Scientist: What is the tyrosine where the heavy and light chains meet the target?

Colleague: It sits on a strand of the target, a HypC/HybG/HupF family hydrogenase formation chaperone from the Patescibacteria group. All structures and outcomes here are computed, not measured.

Scientist: The target sequence is: MCVTFPGKIISKKGMTAVVESNGRKVEIKIDAVPDVKKEDWILVYGDLALKRMSKKEAEETIKILSND

The starting antibody Fv, numbered sequentially along each chain, is: VH: QVQLVQSGAEVKKPGASVKVSCKASGYSFIKFLYSWVRQAPGQGIEWMGWIDLDDSETNYAQKVQGRVTMTTDRSTSTAYMDLRSLRSDDTAVYYCARGYYFKVEDILIPNPMAVWGQGTTVTVSS VL: DVVMTQSPLSLPVTLGQPASISCRSSQSLLDIFGISIVNWFQQRPGQSPRRLIYKTSNRASGVPDRFSGSGSGTDFTLKISRVEAEDVGFYYCMQDLQSPWTFGGGTKVEIK

How do they fit?

Colleague: Light CDR-L1 and heavy I109 surround that tyrosine, Y45. Light CDR-L2 meets target V3, while heavy CDR-H1 and CDR-H3 lie along a helix leading to the target's last residue, D68.

Scientist: Is it true that heavy F29I with heavy R98L would leave predicted binding unaffected?

Colleague: No, it would drop. In the parent sequence, our best so far, F29 rests against target E60 and R98 forms a salt bridge with target D68. Leucine cannot pair with that charge, but the variant has no reliable pose, so the cause is uncertain.

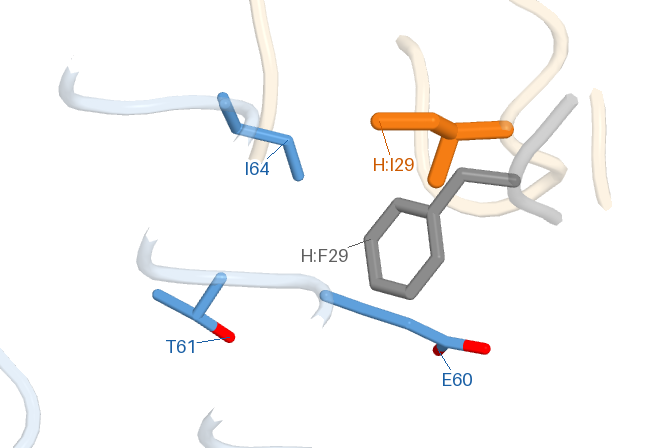
Heavy F29I near target E60, T61 and I64, with the old side chain gray, the new one orange and target residues blue. Each close-up shows one of several predicted models, with close polar atoms joined by dashes; the text goes by what most predictions agree on, which may be fewer bonds.

Scientist: What do heavy I109W, light N58F and light S61N do to predicted affinity?

Colleague: They reduce it sharply. I109 lies against target Y45, N58 hydrogen-bonds to the backbone of target V3, and S61 grazes the target's tail. Phenylalanine cannot make that bond and tryptophan may crowd Y45, though no dependable pose emerges to tell.

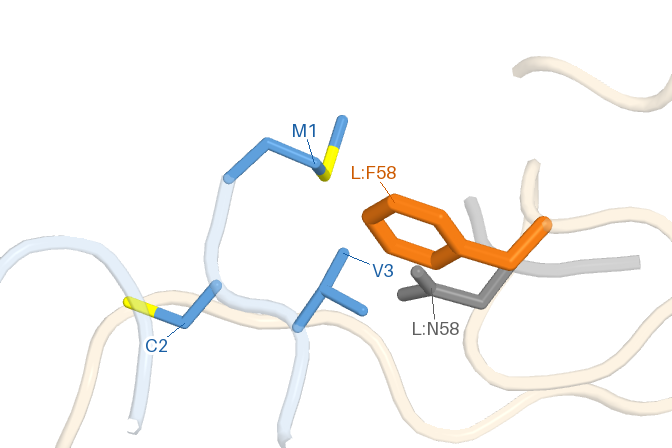
Light N58F beside target M1, C2 and V3.

Scientist: Quick check on heavy A114R: gain, loss, or wash?

Colleague: A predicted gain, and it enters the parent sequence. This CDR-H3 alanine hardly reaches target D68, whereas arginine lies against it and hydrogen-bonds to its backbone. A long, positive side chain plausibly suits the acidic terminus, even as light I35's contact and light N58's bond with target V3 disappear.

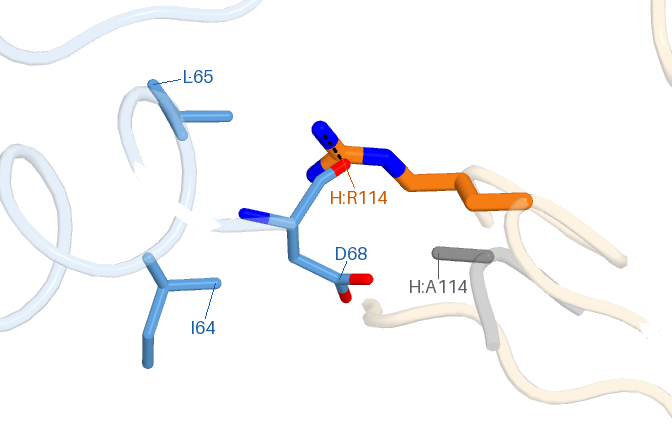
Heavy A114R with target I64, L65 and D68.

Scientist: Would heavy I30R plus heavy Y100P be predicted to bind weaker or stronger?

Colleague: Much weaker, most likely. Neither residue at 30 touches the target consistently. Proline at 100 trades target L65 for I64, while heavy F29 and light Y54 lose their contacts. It may distort CDR-H3, though this round cannot separate the changes.

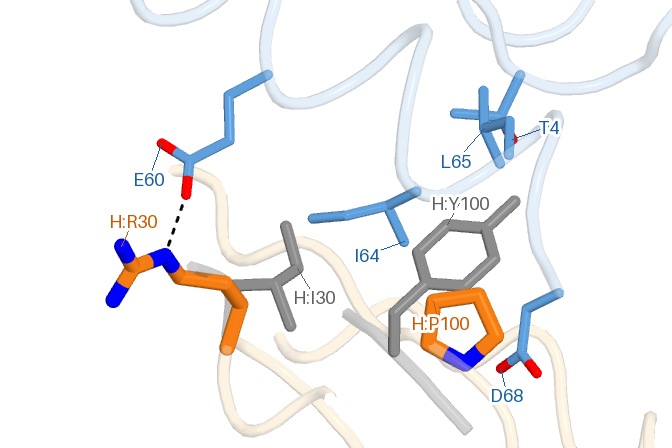
Heavy Y100P and I30R with target T4, E60, I64, L65 and D68.

Scientist: Would heavy I30E, heavy V115P and light K55R leave modelled binding unaffected?

Colleague: No, it would fall steeply. V115 touches target D68, K55 lies against target V3 and Y45, and I30 has no stable partner. Proline might bend the base of CDR-H3, but without a trustworthy pose that is a guess.

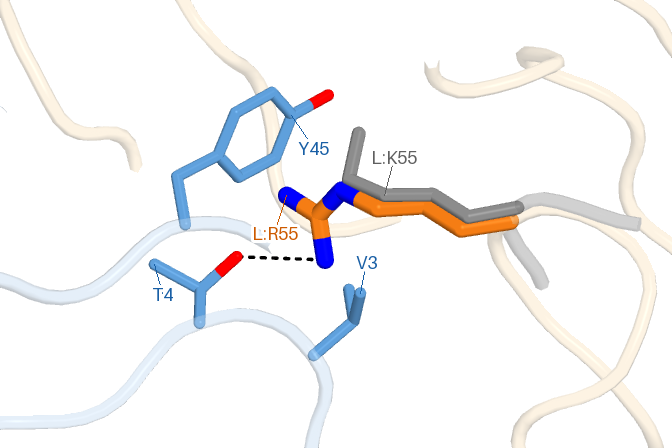
Light K55R near target V3, T4 and Y45.

Scientist: Excuse the basic question, but what do heavy N111D, light F33Y and light S61R do to predicted affinity?

Colleague: They raise it, and all are kept. Y33 preserves phenylalanine's contacts with target Y45, L48 and L50. D111 and R61 now brush target L65 and the tail, respectively. Elsewhere, heavy K31 pairs with target E57, heavy Y100 hydrogen-bonds to target T61, and heavy R114 moves its backbone bond to L65. The helix seems better seated, but no single change can claim credit.

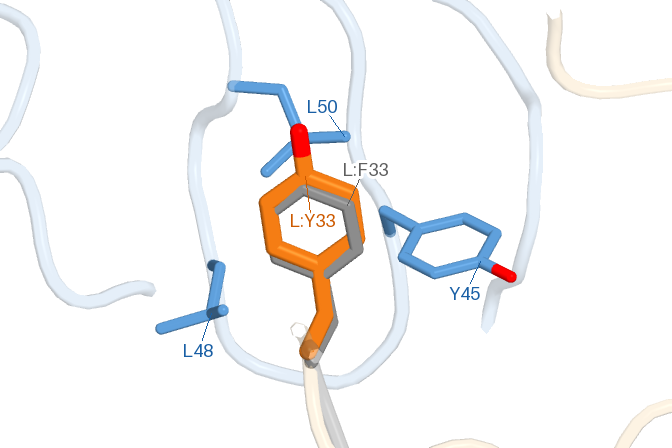
Light F33Y against target Y45, L48 and L50.

Scientist: Heavy Y100L with heavy D111W: gain, loss, or wash?

Colleague: A predicted loss. Leucine keeps target L65 but gives up tyrosine's contact with I64 and hydrogen bond to T61. W111 reaches target T4 and Y45, yet heavy K31's salt bridge and heavy K103's backbone bond to target K51 vanish. As with proline, replacing Y100 leaves less of the helix covered, which may matter.

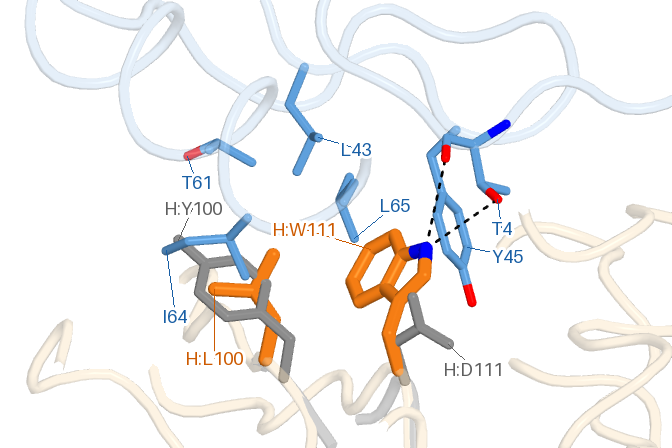
Heavy Y100L and D111W among target T4, L43, Y45, T61, I64 and L65.

Scientist: Would heavy R114A be expected to bind weaker than the parent sequence, or stronger?

Colleague: Weaker, most likely. Arginine here bonds to the backbone of target L65 and forms a salt bridge with D68; alanine holds neither. Heavy F29 and K31 also let go of the helix. This lone reversal supports arginine's value.

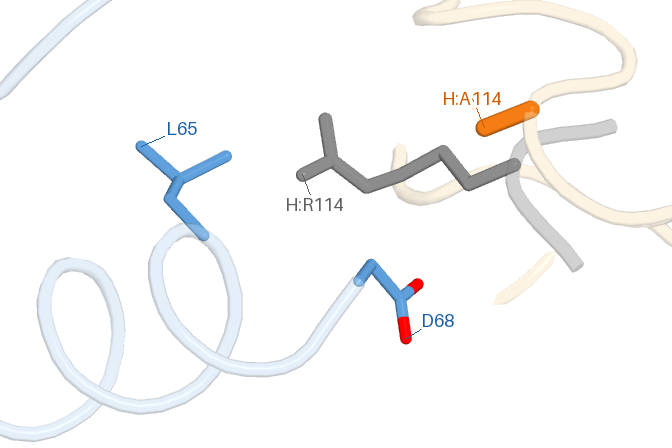
Heavy R114A near target L65 and D68.

Scientist: Is predicted binding unaffected by heavy I109Y, light I35L and light Y54M?

Colleague: No, it drops a long way. Y109 and L35 still touch target Y45, with Y109 adding L50, and M54 still meets target V3. Those contacts don't explain the drop. The cost may lie along the helix, where heavy K31, Y100 and R114 lose polar links.

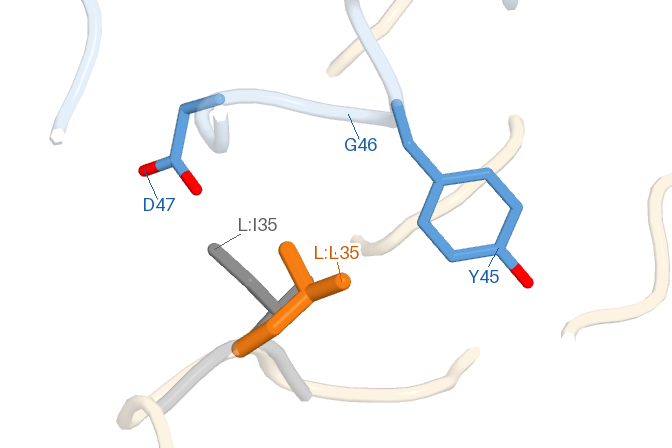
Light I35L near target Y45, G46 and D47, with the old binder laid onto the new pose.

Scientist: What do heavy R98S and heavy F102H do to computed affinity?

Colleague: They reduce it greatly, leaving no credible pose. Serine cannot replace R98's salt bridge with target D68, and histidine is more polar than F102, which nestles against target T4, L43 and T61. Either could be responsible.

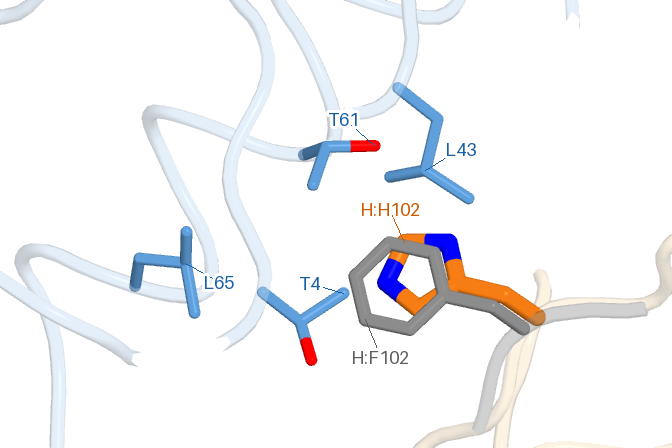
Heavy F102H among target T4, L43, T61 and L65.

Scientist: And light D31Q: gain, loss, or wash?

Colleague: A large predicted loss. Glutamine, like aspartate, touches and hydrogen-bonds to target Y45, so the local contacts offer no explanation. Heavy Y27 gains target I64, but heavy K31, Y100 and R114 lose helix contacts. Perhaps the longer, neutral side chain shifts the whole fit.

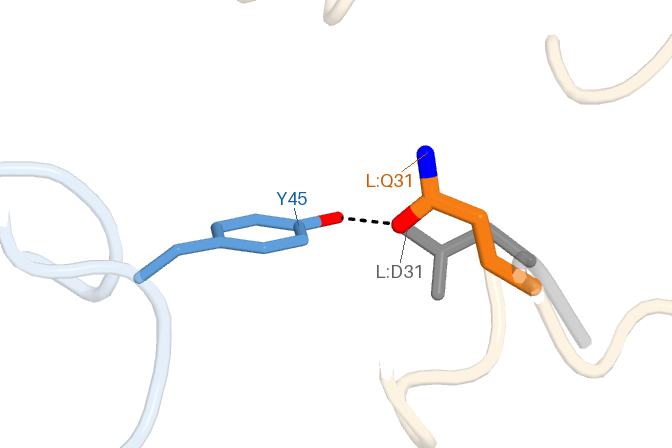
Light D31Q beside target Y45.

Scientist: Would heavy V115R with light Y54L be predicted to bind weaker or stronger?

Colleague: Stronger, most likely, and both join the parent sequence. Valine only rests against target D68; arginine adds a salt bridge. Heavy R114 now bonds to D68's backbone, and heavy Y27 reaches target I64. L54, in the framework, gives up target V3. The added charge is a plausible cause, but it isn't tested alone.

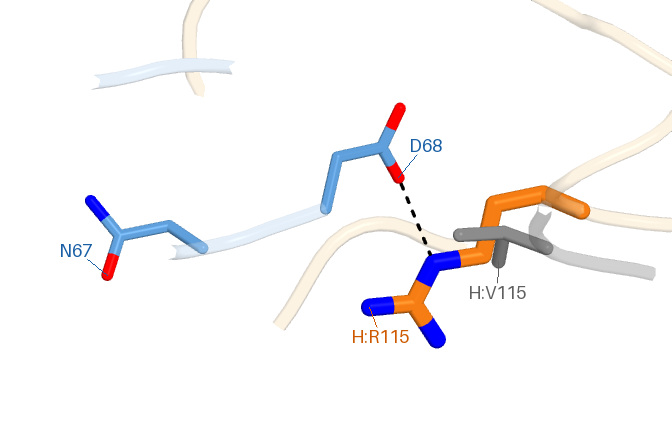
Heavy V115R with target N67 and D68.

Scientist: Is it true that light R61N would leave predicted binding unaffected?

Colleague: Yes, essentially. Arginine hydrogen-bonds to the backbone of target S66, while asparagine bonds to the backbone at L65 and D68. That looks like an even trade, and R61 stays.

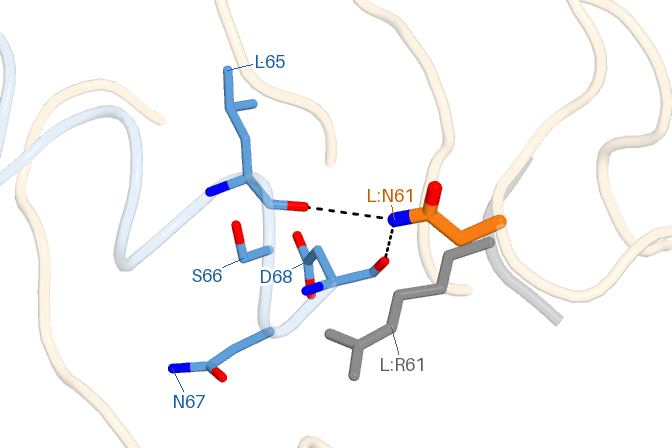
Light R61N near target L65, S66, N67 and D68.

Scientist: What does light R61S do to expected affinity?

Colleague: It leaves it about the same, so R61 stays again. Serine loses the S66 bond and makes no lasting target contact. Backbone bonds from this position therefore seem dispensable in this parent sequence.

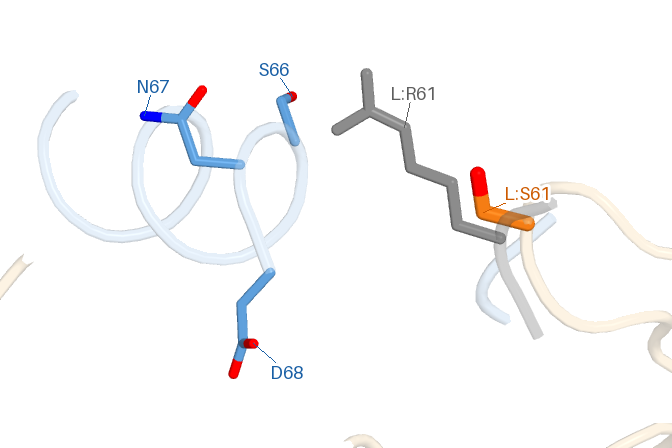
Light R61S near target S66, N67 and D68.

Scientist: Heavy K31Y with heavy R114T: gain, loss, or wash?

Colleague: A predicted loss. Position 31 now has no regular target contact with either side chain. Threonine hydrogen-bonds to target D68, which light R61 also now touches, but lacks arginine's bond to the L65 backbone. As with alanine, reach and charge may be missing, although K31Y could contribute.

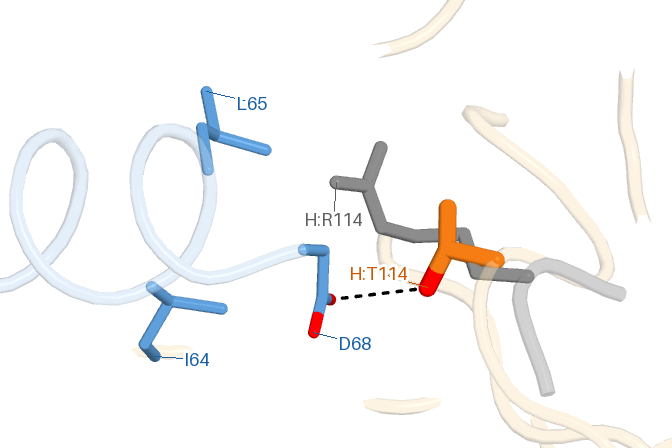
Heavy R114T with target I64, L65 and D68.

Scientist: Would light D31I plus light S57Y be expected to bind weaker or stronger?

Colleague: Far weaker, most likely, with no convincing pose. S57 has no consistent target contact, and isoleucine cannot make D31's hydrogen bond to target Y45. Since glutamine keeps that bond and also fares badly, aspartate's size or charge may matter, though S57Y remains a suspect.

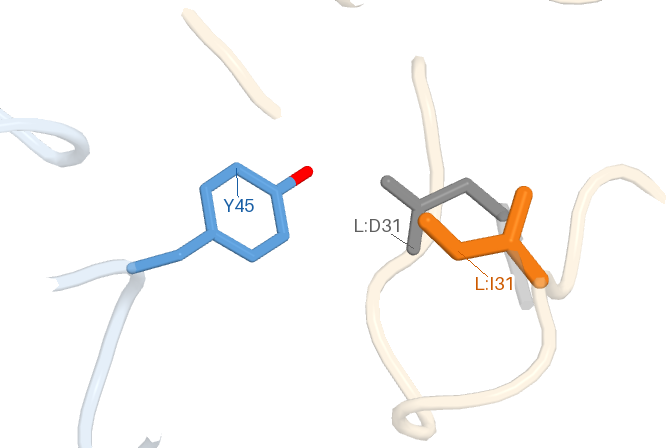
Light D31I beside target Y45.

Scientist: Which design comes out best overall?

Colleague: The one with heavy N111D, A114R and V115R and light F33Y, Y54L and S61R: VH: QVQLVQSGAEVKKPGASVKVSCKASGYSFIKFLYSWVRQAPGQGIEWMGWIDLDDSETNYAQKVQGRVTMTTDRSTSTAYMDLRSLRSDDTAVYYCARGYYFKVEDILIPDPMRRWGQGTTVTVSS VL: DVVMTQSPLSLPVTLGQPASISCRSSQSLLDIYGISIVNWFQQRPGQSPRRLILKTSNRARGVPDRFSGSGSGTDFTLKISRVEAEDVGFYYCMQDLQSPWTFGGGTKVEIK

It is predicted to bind far better than the start, with moderate confidence in the interface.

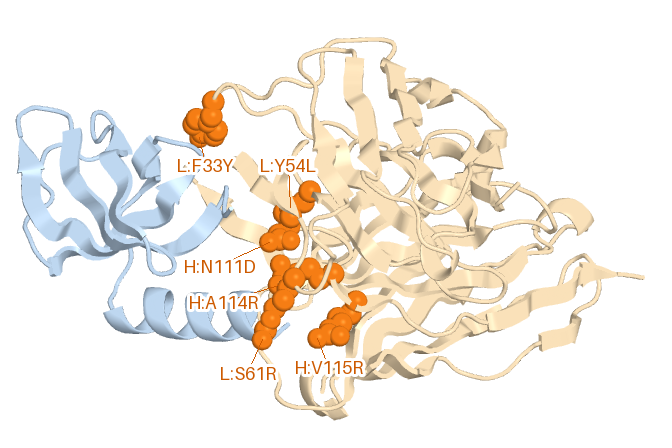
The final complex, target pale blue and binder pale orange, with side chains that differ from the start as orange spheres.

Scientist: So what does this target want from a binder?

Colleague: The predictions favor positive charge around target D68, from heavy R98, R114 and R115, with the clearest evidence for R114. Around target Y45 they favor aspartate at light 31, an aromatic ring at light 33, and the retained heavy I109, light I35 and light K55.

The target's helix is covered by aromatics: heavy Y27, F29 and F32 at I64, Y100 bonding to T61, and F102 between helix and strands. Light 61 tolerates arginine, asparagine or serine.

The predictions disfavor lengthening and neutralizing light D31 or shortening heavy R114. Prolines in CDR-H3, larger rings at heavy 109, and replacing heavy R98, Y100 or F102 also look unwise, though those changes appear only in combinations.